Mutating a nanobody against a heavy-metal-associated domain

The surface this nanobody covers takes in one face of a helix, a neighbouring strand and the loops at either end of that strand. It belongs to a heavy-metal-associated domain-containing protein from Thermotogota.

Target sequence: MADQSEVKVPDMSCNHCVKRISNALKEGGIETFHIDLEKKEVRVNTTQLREVLHILEKIDYPGSVSK

Starting nanobody: EVQLVESGGGLVQAGDSLRLSCTASGRLSSNYIMAWFRQAPGKEREFVSVIISILDTIDYADSVRGRFSISADSAKNTVYLQMNSLKPEDTAVYYCAVARGYTSNPRELRPYVVHWGQGTQVTVSS

Predicted structure:
């Protein structure tokens, strides 16, 4: 199983947010991600975690690593 | 609790078409997506198709692209799989699936499946 990190994104509150985050991650070259709107979490490969956090900050959806 | 009921399977000849349907009992929030998988004898269950309406995304396994078409009727909690130009290698049990969340890659969808239907047999004779 590839090492994955979960990122809490408290400002992700609607379907539009999911679409914005998804598009930003794709455009930023994040190859694999999973978005759970109800948990307000984004799951990514740990090797890309720093870039993911940067992208999220840039689009005003700051995230924090959760376990 | 969500229950999935597939229908539309059967025995057909190569070149024929079939239309599968899957209805979810109960209402699914937008945090869930529906997809089709299939399992041929002696093989692992494999992704066939997914529709993710909020991302305007439809995707297919390479082996069925151009021949199969997925659609949804949200008023009926139903997804359909139109299967055209069927080949003997399409023979499998076809499963409806519900997955939690949104994935960037349909090949990564299986770990997020939370409900499976009972399956419907599709048999394509030469």
């Amino acid at each position: 199983m590839a090492d994955q990190s979960e990122v809490k994104v408290p400002d992700m509150s609607c379907n539009h947010c999911v679409k914005r985050i998804s598009n930003a991650l794709k455009e930023g070259g994040i190859e694999t991600f999973h978005i759970d709107l109800e948990k307000k979490e984004v799951r990514v490969n740990t090797t890309q975690l720093r870039e993911v956090l940067h992208i999220l900050e840039k689009i005003d959806y700051p995230g924090s690593v959760s376990k | 609790e969500v229950q999935l009921v597939e229908s539309g399977g059967g025995l057909v000849q190569a070149g024929d078409s079939l239309r599968l349907s899957c209805t979810a009992s109960g209402r699914l929030s937008s945090n869930y997506i529906m997809a089709w998988f299939r399992q041929a004898p002696g093989k692992e269950r494999e992704f066939v198709s997914v529709i993710i309406s909020i991302l305007d995304t439809i995707d297919y396994a390479d082996s069925v692209r151009g021949r199969f078409s997925i659609s949804a009727d949200s008023a009926k909690n139903t997804v359909y799989l139109q299967m055209n130009s069927l080949k003997p290698e399409d023979t499998a049990v076809y499963y409806c699936a519900v997955a939690r969340g949104y994935t960037s890659n349909p090949r990564e969808l299986r770990p997020y499946v939370v409900h499976w239907g009972q399956g419907t047999q599709v048999t394509v004779s030469s």

Residues are numbered sequentially along each chain, not by an antibody convention. All structures and changes in binding here are computed predictions, and none has been confirmed by measurement.

All three binding loops take part. CDR1 hydrogen bonds to the target's Asn15, Asp36, Leu37 and Glu38. CDR2 rests on the target helix at Asn15, Val18 and Lys19. CDR3 follows the target from Glu31 to Ile35, and its Arg100 forms salt bridges with the target's Asp36 and Glu38. Each variant is compared with the parent, meaning the best design so far.

Does S104G, in CDR3, favour or disfavour binding to the target?

Result: It is predicted to favour binding. The binder's Ser104 packs against the target's Phe33 and hydrogen bonds to the backbone of Glu31 and Phe33. Glycine keeps only the backbone-to-backbone bond with Phe33. Losing contacts does not explain a gain, but glycine's flexibility may let the loop make that bond with less strain. S104G is carried forward.

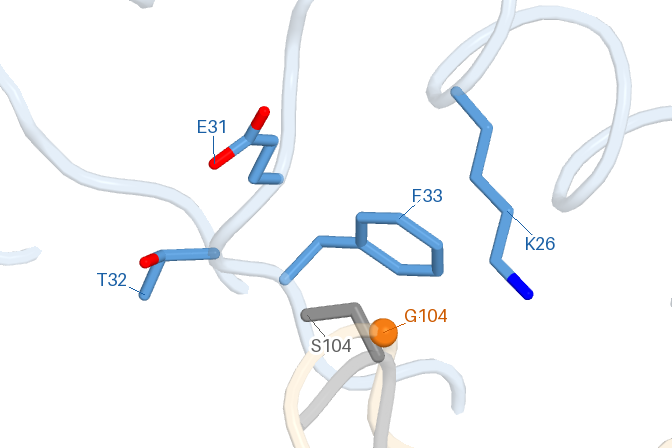
S104G, with the old side chain in gray, the new residue in orange, and the target's Lys26, Glu31, Thr32 and Phe33 in blue. In every panel, a dashed line is a polar contact in that particular model; the text follows the consensus of the predictions, so the two can differ.

Does G101Q, also in CDR3, improve recognition of the target?

Result: No, predicted recognition worsens greatly. The binder's Gly101 only grazes the target's His34 and Ile35, and with glutamine there the nanobody cannot be placed reliably on the target. The loop may run too close to the strand to leave room for a side chain.

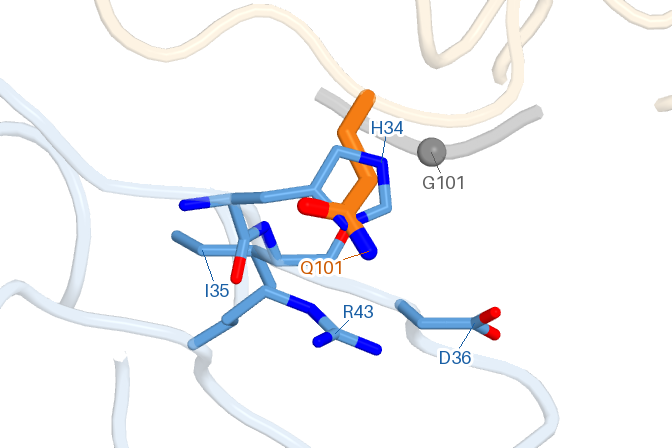
G101Q laid onto the parent's pose, with the target's His34, Ile35, Asp36 and Arg43.

Is T103V, in CDR3, likely to strengthen binding?

Result: Yes, the prediction is stronger binding. Valine replaces threonine's hydroxyl with a methyl group, and both residues only brush the target's Phe33 and His34. Elsewhere, the binder's Glu108 gains a hydrogen bond to the target's Thr32, so the benefit may lie in how the loop settles. T103V joins S104G in the parent.

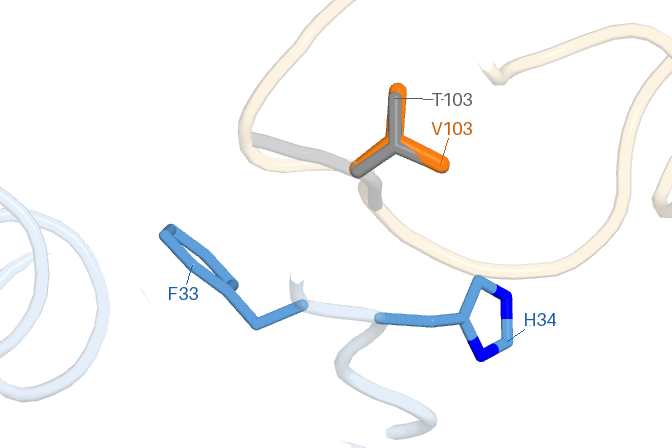
T103V beside the target's Phe33 and His34.

Suppose we need a binder at least as good as the parent. Does Y112M clear that bar?

Result: No, it is predicted to fall short. Tyrosine and methionine at this CDR3 position both lie against the target's His34, but a flat aromatic ring may suit histidine better than a flexible chain does. The binder's Glu108 also loses its hydrogen bond to the target's Thr32.

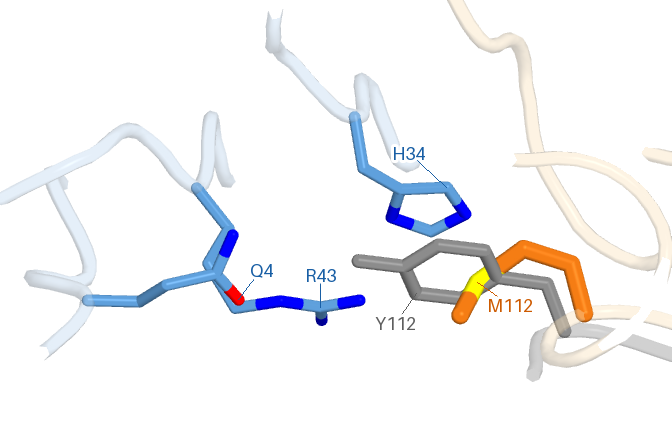
Y112M with the target's Gln4, His34 and Arg43.

Is the P111K variant a stronger or weaker binder than the parent?

Result: Neither, it is modelled as about on par. Pro111 in CDR3 has no lasting contact with the target, and lysine just reaches the target's Gln4. The bond from the binder's Glu108 to the target's Thr32 disappears here too, which suggests that it matters little alone. The parent keeps proline.

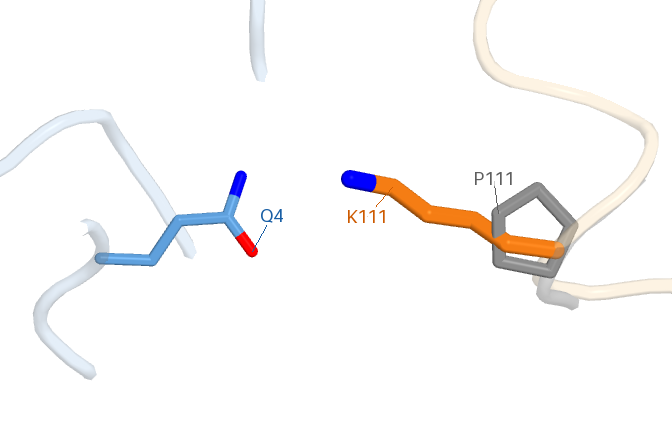
P111K and the target's Gln4.

Does N31K, in CDR1, favour or disfavour binding?

Result: It is predicted to disfavour binding strongly. The binder's Asn31 hydrogen bonds to the target's Asp36 and the backbone of Leu37 while resting against Glu38. Lysine keeps only the Glu38 contact, and the binder's Ser29 and Ser30 lose their hydrogen bonds as well. A positive charge looks attractive beside acidic residues, but the site seems to need asparagine's short, precisely placed amide.

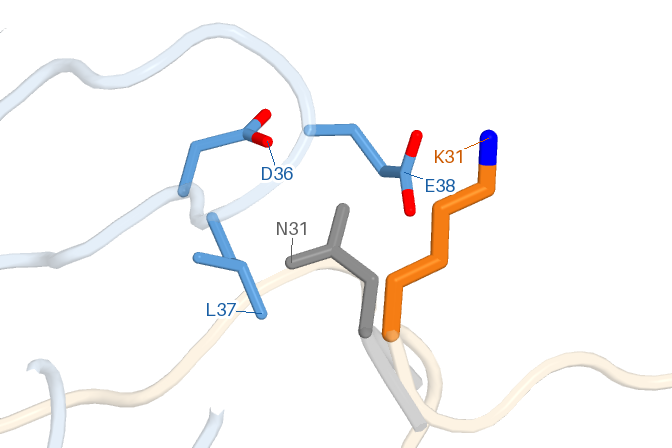
N31K with the target's Asp36, Leu37 and Glu38.

Does G104D give better recognition of the target?

Result: No, computed recognition is far worse. Aspartate keeps the backbone bond to the target's Phe33, packs against Phe33 and Lys26, and forms a salt bridge with that lysine. The binder's Val103 gains packing against the target's His34, while its Glu108 loses the hydrogen bond to Thr32. These contacts do not explain so large a drop, which may reflect loop strain or the cost of partly burying a charge.

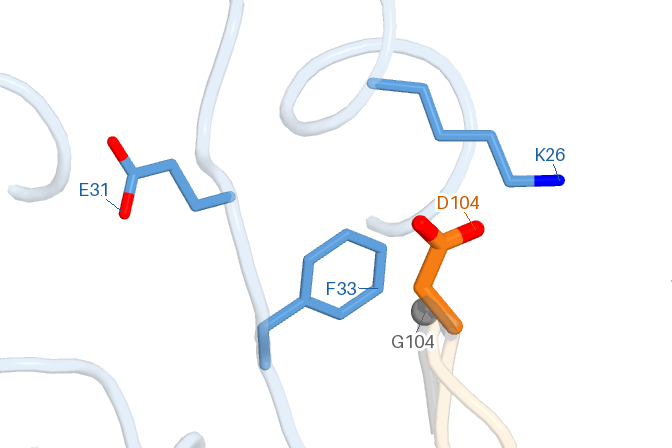
G104D with the target's Lys26, Glu31 and Phe33.

Is Y32A, in CDR1, likely to strengthen binding?

Result: No, it is expected to weaken it. The binder's Tyr32 makes only glancing contact with the target's Glu38, and alanine makes none that persists. The binder's Ser30 also loses its hydrogen bond to the target's Asn15, hinting that the ring helps hold CDR1 in shape.

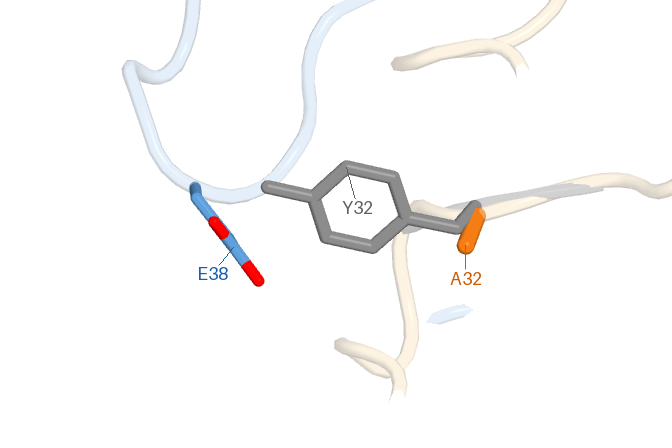
Y32A and the target's Glu38.

Is the S29V variant at least as good as the parent?

Result: Yes, it roughly matches it in predicted binding. Ser29 in CDR1 hydrogen bonds to the target's Glu38, which valine merely skims. The binder's Ser30 loses its bond to the target's Asn15, while its Asn31 gains packing against Leu37. Either that packing compensates or the serine bonds contribute little. The parent is unchanged.

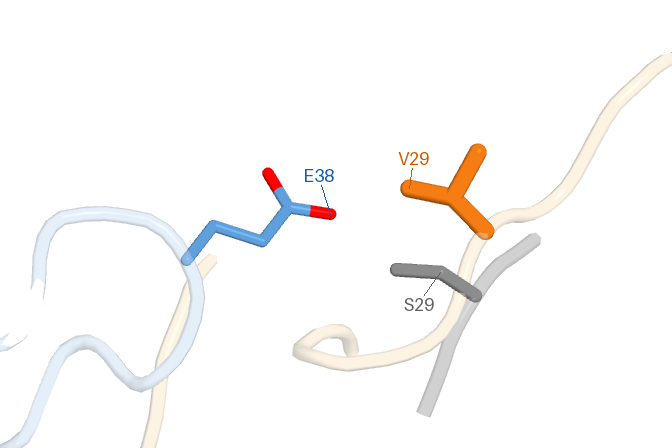
S29V beside the target's Glu38.

Is the G104S variant a stronger or weaker binder than the parent?

Result: Weaker, by prediction. Restoring serine brings back hydrogen bonds to the backbone of the target's Glu31 and Phe33, adds packing against Thr32 and Phe33, and preserves the backbone pairing. Glycine thus comes out ahead with either threonine or valine at binder position 103, which supports the idea that backbone freedom outweighs extra contacts here.

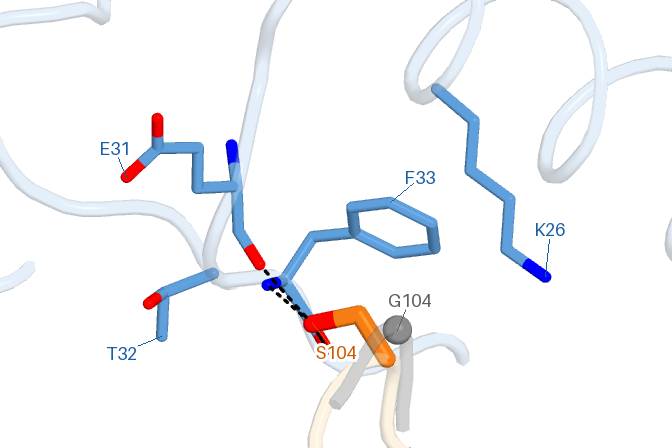
G104S with the target's Lys26, Glu31, Thr32 and Phe33.

Does N31F favour or disfavour binding to the target?

Result: It heavily disfavours predicted binding. Phenylalanine lies against the target's Leu37 and Glu38 but cannot make asparagine's hydrogen bonds to Asp36 and the Leu37 backbone. The binder's Ser30 also lets go of the target's Asn15. As with lysine, a larger side chain appears to be no substitute for the amide.

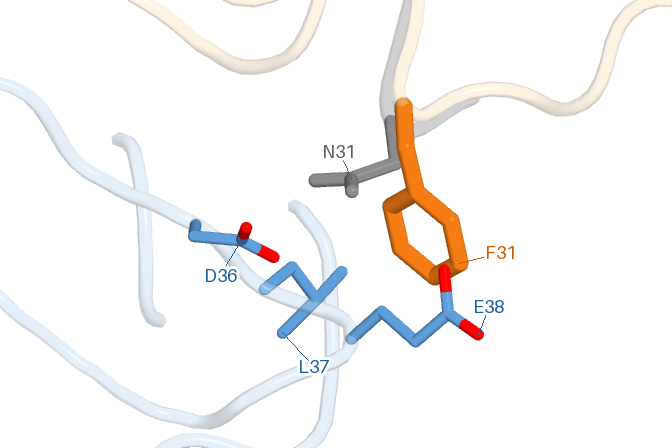
N31F with the target's Asp36, Leu37 and Glu38.

Does Y102W, in CDR3, improve recognition of the target?

Result: No, modelled recognition worsens. Like tyrosine, tryptophan sits against the target's Val18 and Ile35 and pairs with the Ile35 backbone. The contacts leave the loss unexplained, though the larger ring may fit less comfortably between helix and strand.

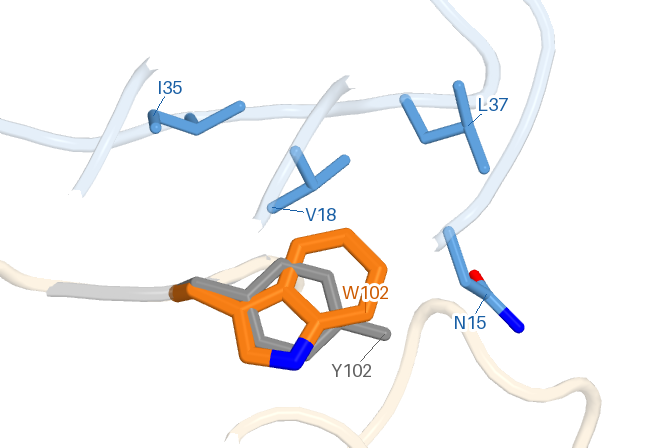
Y102W with the target's Asn15, Val18, Ile35 and Leu37.

Is V103L likely to strengthen binding?

Result: No, the prediction is weaker binding. Valine lightly touches the target's Phe33 and His34, whereas leucine packs against His34. Meanwhile the binder's Glu108 loses both its hydrogen bond and its packing with the target's Thr32. The longer side chain may gain its contact by shifting another part of CDR3.

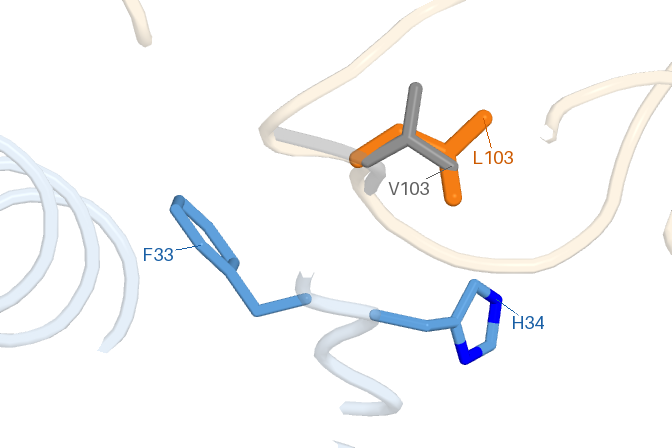
V103L beside the target's Phe33 and His34.

If the bar is to equal the parent, does Y102L clear it?

Result: No, its computed binding falls short. Leucine keeps the contact with the target's Val18 and the backbone bond to Ile35, but loses tyrosine's packing against Ile35. With both a larger and a smaller replacement doing worse, tyrosine seems well sized for this hydrophobic patch.

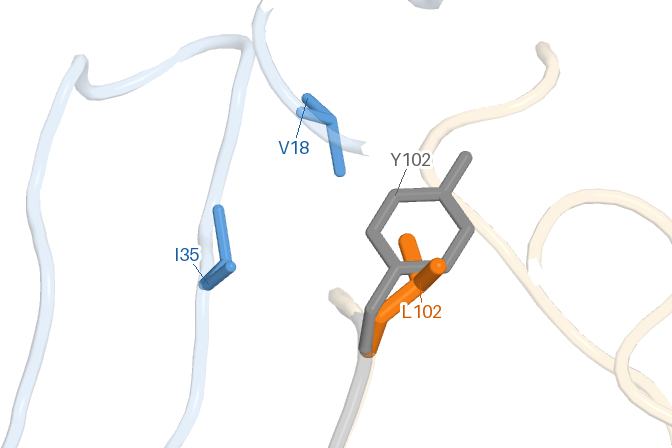
Y102L with the target's Val18 and Ile35.

Is the G101L variant a stronger or weaker binder than the parent?

Result: It is predicted to be much weaker. Glycine sits lightly against the target's His34 and Ile35, while the leucine variant yields no trustworthy bound arrangement. Polar glutamine and nonpolar leucine fare alike, pointing to a limit of space or backbone shape.

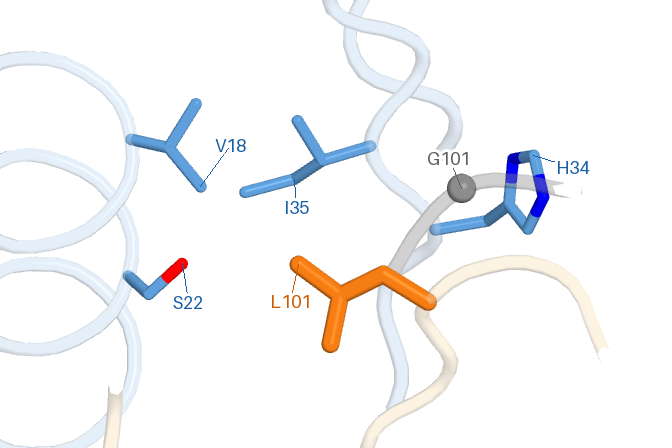
G101L laid onto the parent's pose, with the target's Val18, Ser22, His34 and Ile35.

Does D56E, in CDR2, favour or disfavour binding?

Result: It does neither, according to the prediction. Aspartate and glutamate both form a salt bridge with the target's Lys19, whose flexible side chain can probably accommodate the extra length. The parent keeps aspartate.

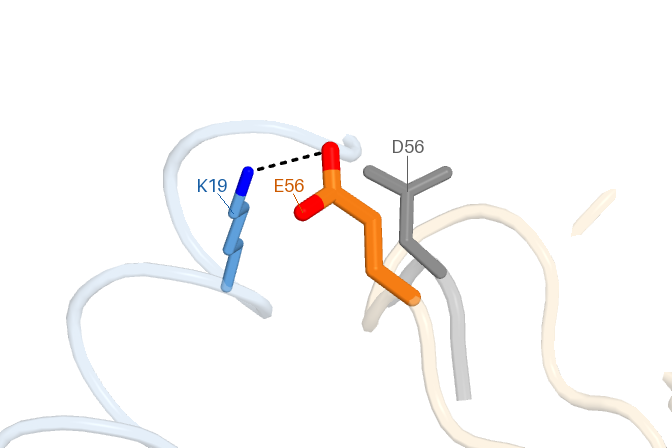
D56E and the target's Lys19.

The best design overall carries the mutations T103V and S104G. Its interface is modelled with confidence, and it is predicted to bind far better than the starting nanobody.

Final sequence: EVQLVESGGGLVQAGDSLRLSCTASGRLSSNYIMAWFRQAPGKEREFVSVIISILDTIDYADSVRGRFSISADSAKNTVYLQMNSLKPEDTAVYYCAVARGYVGNPRELRPYVVHWGQGTQVTVSS

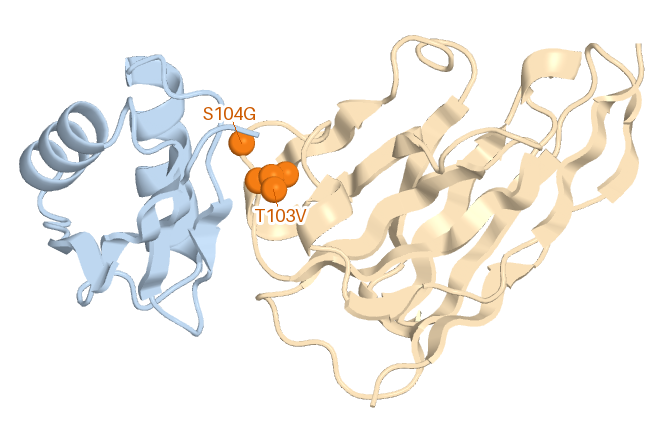
The final complex, with the target in pale blue, the binder in pale orange, and T103V and S104G marked by orange spheres.

Against this target, the predictions favour a CDR3 that lies close along the strand, bonding backbone to backbone with the target's Phe33 and Ile35. In the binder, that means glycine at 101 and 104, tyrosine at 102 to cover the target's Val18 and Ile35, and compact, nonpolar valine at 103. Tyrosine is also preferred to methionine at 112, against the target's His34.

In CDR1, the predictions favour Asn31 for its hydrogen bonds to the target's Asp36 and Leu37, and Tyr32 over alanine. In CDR2, either acidic residue at 56 serves the target's Lys19. The binder's Ile54 and Leu55 cover the helix and its Arg100 pairs with the target's Asp36 and Glu38, though no variant tests them. Binder positions 29 and 111 tolerate the mutations tried.

The changes to avoid most are a bulky side chain at binder position 101, aspartate at 104 and a large replacement for Asn31. Extra contacts are an unreliable guide on this surface, where even a new salt bridge can come with much weaker predicted binding.